Interviewer: The target is a DUF7700 domain-containing protein from a Poribacteria bacterium, and the binder is an antibody Fv. What does the binding site look like?
Target sequence: MAEITISAGGLEFRVEYRTFGGDRGPAVRVFGNVDGQDTQILRFDCFDHTPHYHYDPTGMDAYHFMDRAVTPDVVAYSLAQLRDNTKAMVKAAGYPDLASSVDGEAVANSIGDIRAAMEGAAAEAGAQ
Starting design, heavy then light chain: VH: QVQLQQWGAGLLKPSETLSLTCGVYGESLKDKLWSWVRQPPGKRLEWIGEIFSNGFENYHPSLKSRVTISLDMSKNQFSLNLTSVTAADTAVYFCARFNFSYDKGLDPWGQGTLVTVSS VL: DIQMTQSPSFVSASVGDRVTITCRASQGVSDDLAWYQQKPGKAPKLVIYAAKYRASGVPSRFSGSGSGTEFTLTISSLQPEDFATYYCQHFDGDFSFGQGTKLEIK

Structure prediction before any mutation:
């Protein structure tokens, strides 16, 4: 419902709780400035039933299903990807210039804040 | 490129079970939501339910007690069963795919099957 | 349940006209909204997804806008093949459709 934004490493991490069709869960969208435009680079939809993530969701859009049988904690998995691989994922999403300016260490240092936002969003939705 | 074709009986008596099948051509059933929608004559579209390849099912609450959607991965088909039909279930029934890319809407759709329940 | 209300219920217009159709949600649905075109005896066809993006193969004369509770579909210069019924649909919670807007040739 309410969106929380965390700025780190030259990127913005916009956290919300989504309801989508018959599914629901915390989501984090990763934004960067691409040629002066506020651009969504990545999105992690940590849904209960169909969790997945996107590279370049408003452009070429490549998505990947997170199989809970292999990855039961999709929030932890998503945060680990952002902690360890954000620069590489921004490049893989098709934004190499933006990726070159990403401070991956700053992103890693902000994972705790992003986690708290995702957990808070999920807790708020669960109280309803 | 992806095409949905549907079939099943179009004339039923009250209390019978509606059974329709949708064949999917050009892609696998895996990692997509497969949906059924109906349209009573002259009325708006009504979503019935959906199924995902991991076993997730979601049905409209008003139909949940009577509806089952099933996947057949070996035939690349999915089906609709609606039990205890009445005249109110008369409609054109469509199968459709919900694709996760871009969180797109329902695309493509099957050709539709008119199901008439005699009164 | 979120109710979708379209206006107008019908439009009578000529080829070349600009037409705007409105869809209003009883509660906010973010940008989780699609528009469909349906011709008599045919299945609906996706025109706009995520409130503003054209589906594959949809001409540039179609555009969508809005977020939250109010959305519009605009056809900037009507062509003969655009005369159809148009439906909005949201995806937030359930998959409710609007009642439709019939676009007829004048």

Designer: The site joins strand residues R18, T19, F20, D23, H52, H54, Y63 and F65 to loop residues G21, G22, H49, T50, P57, G59 and D61. It offers aromatic surface, exposed backbone, and both positive and negative charge. Residues prefixed H: or L: belong to the binder, numbered sequentially along each chain; unprefixed ones belong to the target. All structures and binding effects discussed here are computed predictions, not measurements.

Interviewer: The first trial pairs H:F52Y/H:Y102R. What do the old residues do?

Designer: In CDR-H2, H:F52 rests against T50 and F65. In CDR-H3, H:Y102 lies against D61 and hydrogen-bonds to it through its own backbone. The pair is predicted to bind worse than the starting design, which remains the current lead. The model doesn't settle on a pose, so the new contacts can't be read. One inference is that a hydroxyl at 52 suits the greasy F65 poorly, but the trial can't separate the two replacements.

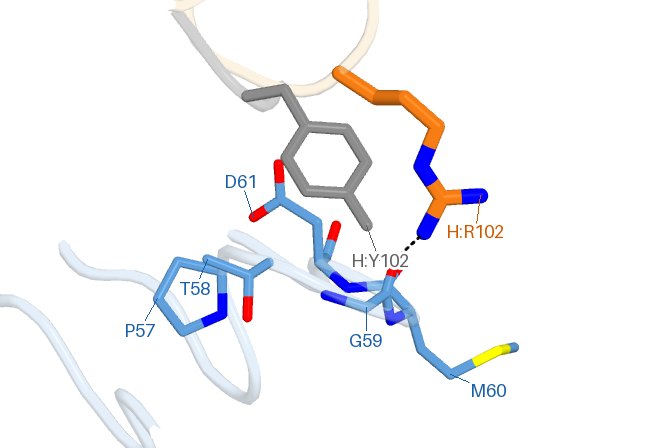
Close-up of H:Y102R near P57, T58, G59, M60 and D61, with the old side chain gray, the new one orange and the target blue. Throughout, dashed lines are the polar contacts of just the one model drawn; only those that persist from model to model count as bonds in the text.

Interviewer: Next comes H:D31W/H:F56E. What is at stake there?

Designer: H:D31, in CDR-H1, touches F65 and makes a backbone hydrogen bond to Y63. H:F56, in CDR-H2, covers G22 and H49. With both replaced, the design is predicted to bind far worse, and the current lead stands. Again the pose is uncertain. The exchange at 56 swaps an aromatic ring for a charged chain, a plausible part of the loss, though H:D31W may share the blame.

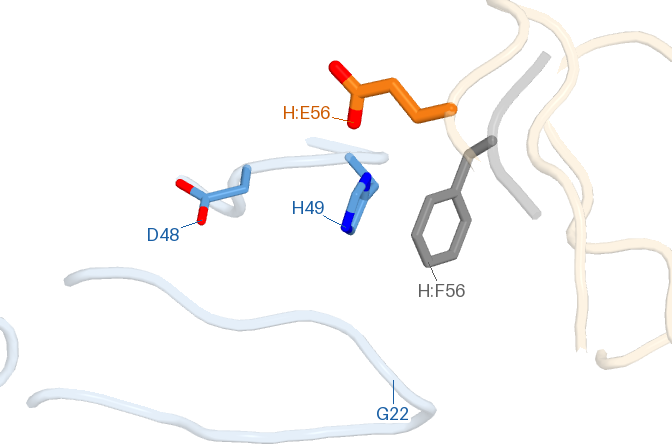
Close-up of H:F56E with target residues G22, D48 and H49.

Interviewer: The third trial is H:F52L/L:F91M, one replacement in each chain.

Designer: H:F52 still sits on T50 and F65. L:F91, in CDR-L3, covers F20 and shares a backbone-to-backbone hydrogen bond with G21. The double replacement is predicted to bind worse, so nothing carries forward. No reliable pose emerges. Both newcomers are greasy but not aromatic, which suggests that losing the rings matters.

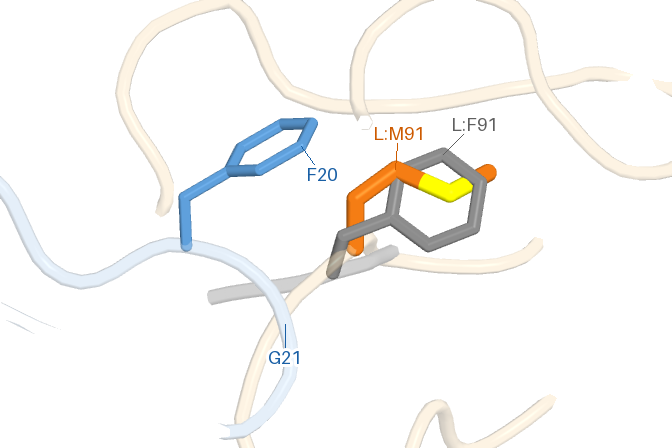
Close-up of L:F91M with target residues F20 and G21.

Interviewer: And L:D32E/L:Y53N?

Designer: L:D32, in CDR-L1, forms a salt bridge with R18 and rests on F20. L:Y53, in CDR-L2, only grazes T58. This trial comes out level with the current lead, which is kept. L:E32 preserves the salt bridge but not the F20 contact, while L:N53 has no steady partner. Keeping the same charge opposite R18 probably explains why so little changes.

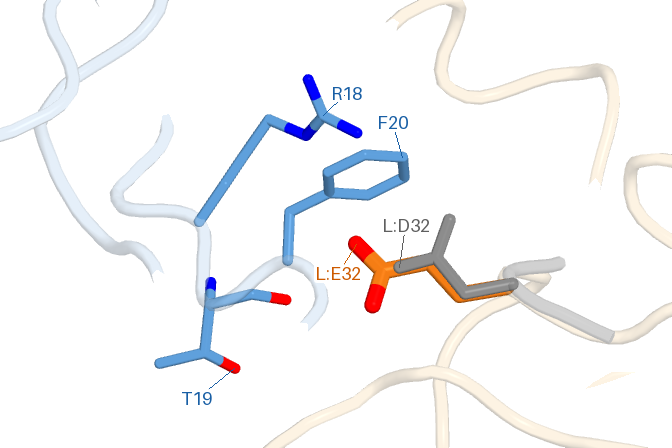
Close-up of L:D32E with target residues R18, T19 and F20.

Interviewer: H:Y102R returns in the next trial, now with H:F56W. What are the starting contacts?

Designer: H:F56 covers G22 and H49; H:Y102 has its D61 contact and backbone hydrogen bond. This version is predicted to bind better and becomes the current lead. H:W56 spans G22, D23, H49 and T50, whereas H:R102 merely brushes G59 and D61. The larger aromatic surface is a likely contributor, but the pair was tested together. The result does show that H:Y102R can belong to an improved design.

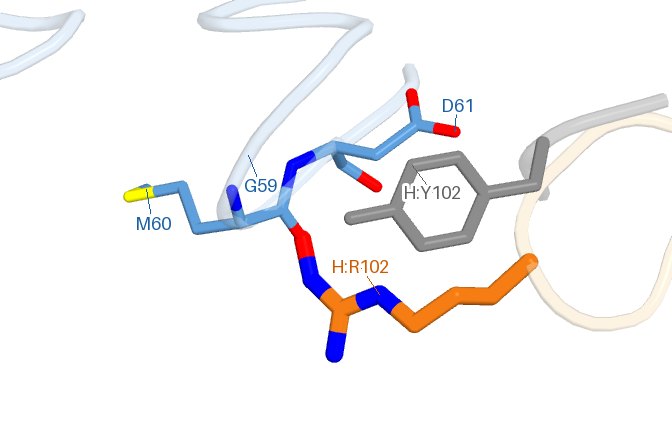
Close-up of H:Y102R near G59, M60 and D61, with the old binder laid onto the new pose.

Interviewer: Now H:D31N/H:W56F is tried on that lead.

Designer: H:D31 currently touches F65, and H:W56 has its four-residue footprint. The result is predicted to bind worse, leaving the lead unchanged. H:N31 keeps F65 and regains a backbone hydrogen bond to Y63, but H:F56 reaches only G22 and H49. The smaller ring's lost coverage of D23 and T50 is the likelier problem, though not an isolated one.

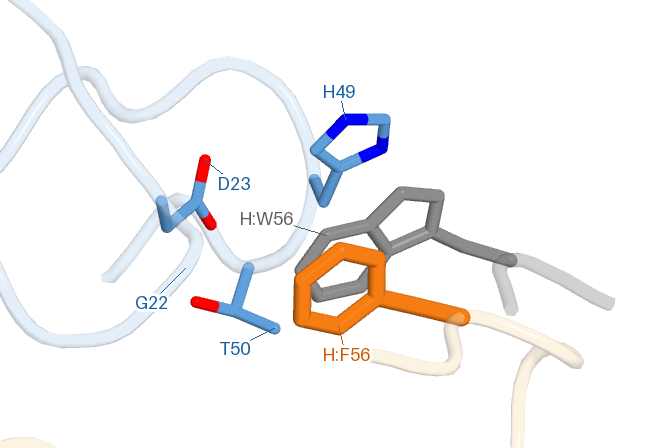
Close-up of H:W56F with target residues G22, D23, H49 and T50.

Interviewer: What about H:F98H/H:F100L, both in CDR-H3?

Designer: H:F98 sits on F20, while H:F100 reaches T50, H52 and Y63. Replacing both is predicted to give weaker binding, and the current lead holds. H:H98 still meets F20, but H:L100 keeps only Y63. Leucine's smaller, non-aromatic side chain plausibly covers less of the site.

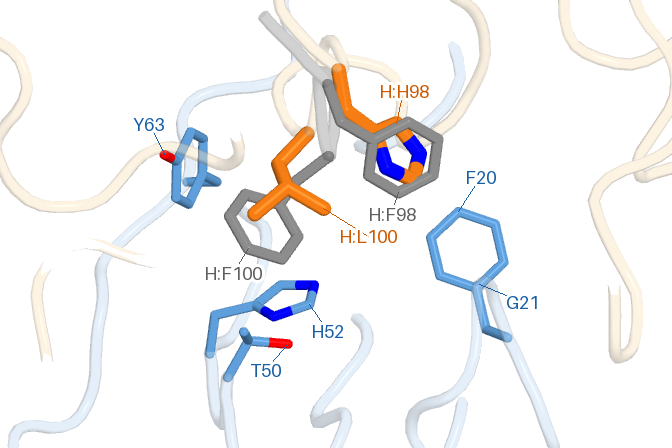
Close-up of H:F98H and H:F100L with target residues F20, G21, T50, H52 and Y63.

Interviewer: Then H:N58S/H:S101V.

Designer: H:N58, in CDR-H2, just reaches G22. H:S101, in CDR-H3, hydrogen-bonds to D61 and touches Y63. The pair is predicted to bind worse and is dropped. H:V101 actually gains neighbors, meeting H52, H54, Y63 and F65, and H:R102 now engages D61. Elsewhere, however, the L:D32 salt bridge with R18 and the L:G93 backbone bond to G21 disappear. Valine can't replace serine's side-chain hydrogen bonding, but the contacts don't identify one clear cause.

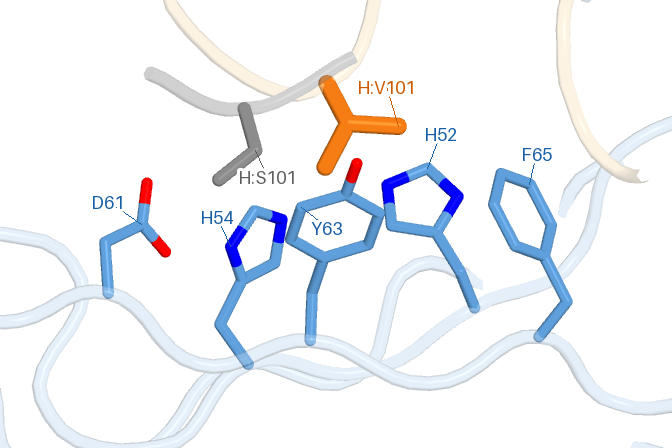
Close-up of H:S101V with target residues H52, H54, D61, Y63 and F65.

Interviewer: Position 101 comes up again with H:S101G/H:K104R.

Designer: H:S101 has its D61 hydrogen bond and Y63 contact. H:K104 rests on F20 but lies close to R18 and R43, which share its positive charge. This combination is predicted to bind better and becomes the new current lead. H:G101 only skims H54, D61 and Y63, and H:R104 stays on F20. H:R102 now touches T58 and D61 and hydrogen-bonds to the backbone of T58, while L:D32 loses its salt bridge with R18. The new arginine contacts may outweigh that loss, but neither replacement can claim the gain.

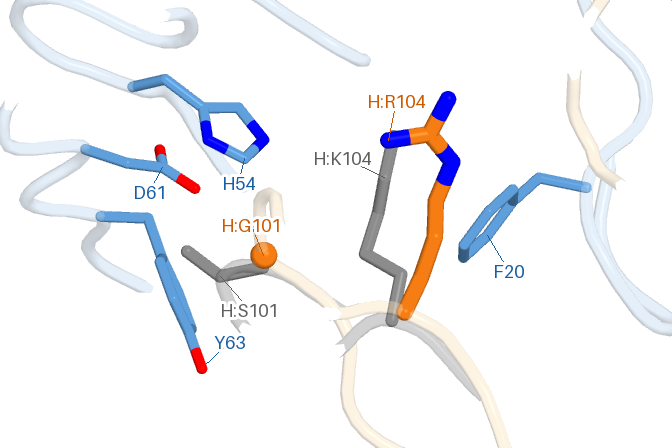
Close-up of H:S101G and H:K104R with target residues F20, H54, D61 and Y63.

Interviewer: How does H:F52G/L:G93F compare?

Designer: H:F52 covers T50 and F65; L:G93, in CDR-L3, pairs backbone to backbone with G21. Together the replacements are predicted to bind far worse, so the lead is retained. The pose is unresolved. Glycine removes the whole ring at 52, and phenylalanine adds bulk at 93; either could hurt.

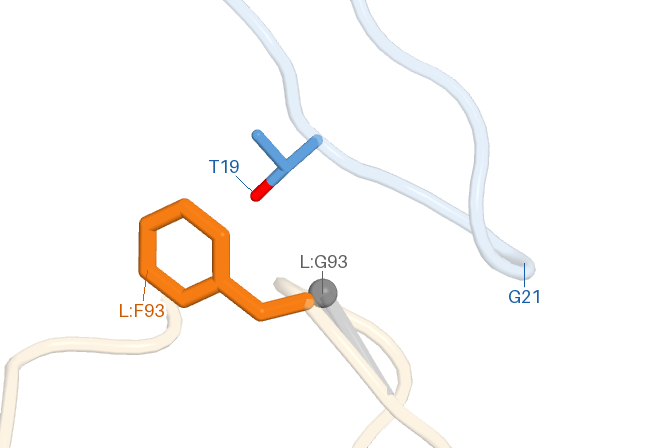
Close-up of L:G93F with target residues T19 and G21.

Interviewer: The next pair is L:F91S/L:D94N.

Designer: L:F91 rests on F20 and pairs with G21 through its backbone, while L:D94 only skims G21. The design is predicted to bind far worse and is set aside. L:S91 keeps the backbone bond but loses F20; L:N94 behaves much like its predecessor. L:D32 even recovers its salt bridge with R18, yet H:R102 loses its T58 and D61 contacts. A small polar residue in place of the ring is the most plausible culprit.

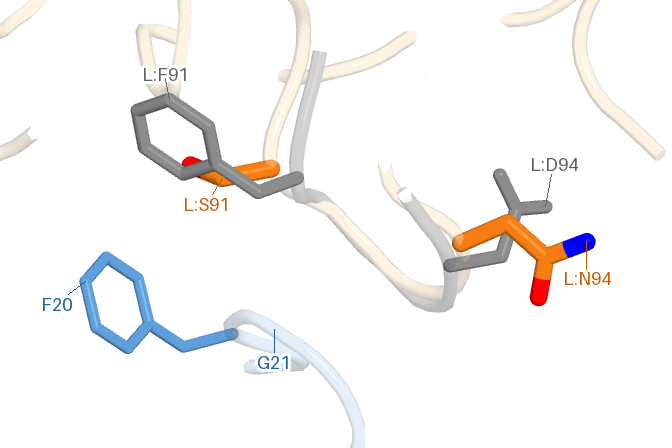
Close-up of L:F91S and L:D94N with target residues F20 and G21.

Interviewer: What happens with L:D32Q/L:D92Y?

Designer: In the current lead, L:D32 touches F20, and L:D92, in CDR-L3, hydrogen-bonds to T19. With both replaced, the design is predicted to bind better and takes over as the current lead. L:Q32 keeps F20 and hydrogen-bonds to the backbone of T19 and G21. L:Y92 exchanges its predecessor's hydrogen bond for surface contact with T19. Glutamine's neutral, polar side chain seems well suited to exposed backbone, though the shares of credit are unknown.

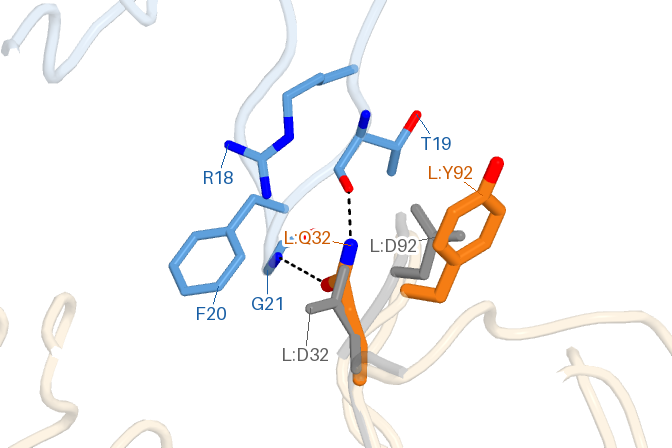
Close-up of L:D32Q and L:D92Y with target residues R18, T19, F20 and G21.

Interviewer: On that lead, H:F98Y/L:F91N is tried.

Designer: H:F98 now covers F20 and G21; L:F91 has F20 and its backbone bond to G21. The pair is predicted to bind worse and isn't adopted. H:Y98 loses G21, while L:N91 retains both listed interactions. The contacts only partly explain the drop; added polarity beside F20 may contribute.

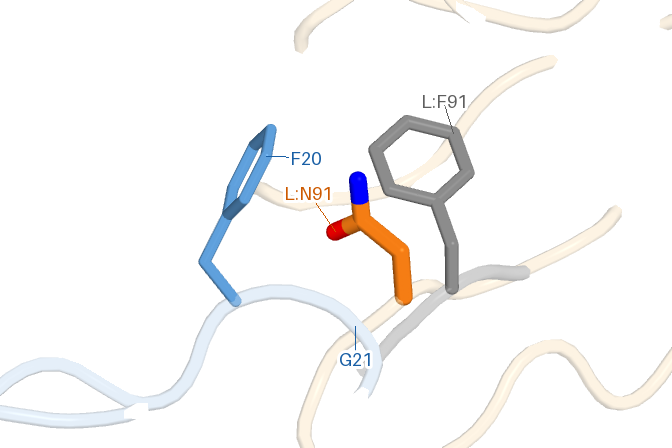
Close-up of L:F91N with target residues F20 and G21.

Interviewer: And H:D31S/H:E50G?

Designer: H:D31 rests on F65, and H:E50, in CDR-H2, skims G22. Binding is predicted to be worse, so the lead survives. H:S31 only grazes Y63 and F65, and H:G50 has no steady contact. H:R104 gains a salt bridge with D61, but the L:G93 backbone bond to G21 is lost. Serine's smaller size may explain the weaker hold on F65.

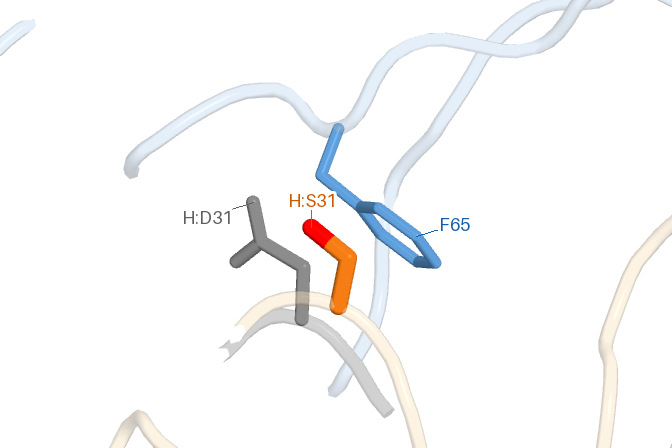
Close-up of H:D31S with target residue F65.

Interviewer: H:W56F appears once more, this time with L:F95W.

Designer: H:W56 covers G22, D23, H49 and T50, while L:F95, in CDR-L3, rests on G21 and G22. The combination is predicted to bind worse, and the lead is unchanged. H:F56 keeps only H49, and L:W95 keeps only G21. The smaller ring at 56 again covers less, while extra bulk at 95 brings no added contact.

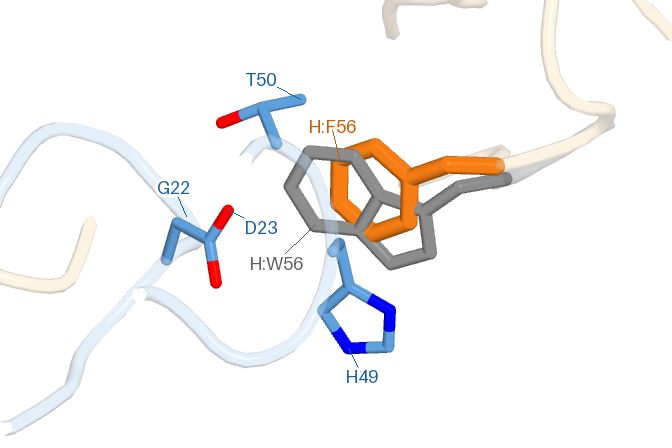
Close-up of H:W56F with target residues G22, D23, H49 and T50.

Interviewer: Which design finishes as the best?

Designer: The one carrying H:F56W/H:Y102R, H:S101G/H:K104R and L:D32Q/L:D92Y. It is predicted to bind far better than the starting design, with moderate confidence in its interface.
Final design, heavy then light chain: VH: QVQLQQWGAGLLKPSETLSLTCGVYGESLKDKLWSWVRQPPGKRLEWIGEIFSNGWENYHPSLKSRVTISLDMSKNQFSLNLTSVTAADTAVYFCARFNFGRDRGLDPWGQGTLVTVSS VL: DIQMTQSPSFVSASVGDRVTITCRASQGVSDQLAWYQQKPGKAPKLVIYAAKYRASGVPSRFSGSGSGTEFTLTISSLQPEDFATYYCQHFYGDFSFGQGTKLEIK

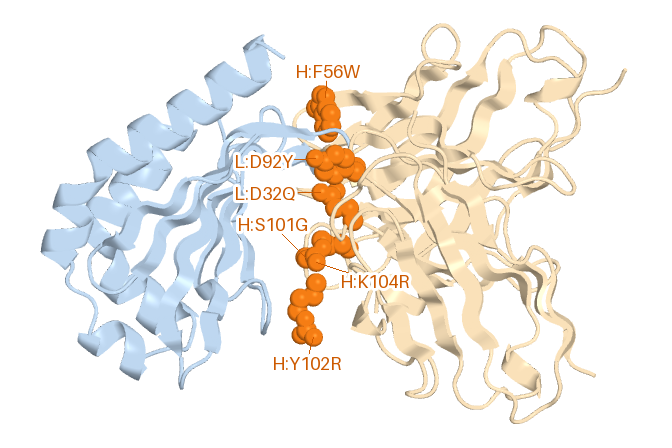
The whole final complex, with the target pale blue, the binder pale orange and the side chains that differ from the start shown as orange spheres.

Interviewer: So what does this target want from a binder?

Designer: The predictions favor aromatic side chains at the core. H:F52 serves T50 and F65, H:F98 and L:F91 serve F20 and G21, and H:F100 bridges F20, T50, H52, Y63 and F65. Every replacement tried at these positions sits in a losing pair, so keeping phenylalanine is the safer choice, though none was tested alone. At H:56, a broad tryptophan is favored: both returns to phenylalanine lose, and glutamate appears in a far worse pair.

Around that core, polar groups have specific jobs. L:Q32 reaches the backbone of T19 and G21, and H:R102 approaches the acidic D61 and the backbone of G59. Arginine at H:102 still depends on its partners, since it appears in both a losing and a winning pair. H:G101 and H:R104 are favored together, as are L:Q32 and L:Y92. H:D31 is best left alone, since tryptophan, asparagine and serine all occur in losing pairs, and L:G93 is a risky place for bulk. Above all, the predictions advise against trading the central rings for small, polar or charged side chains.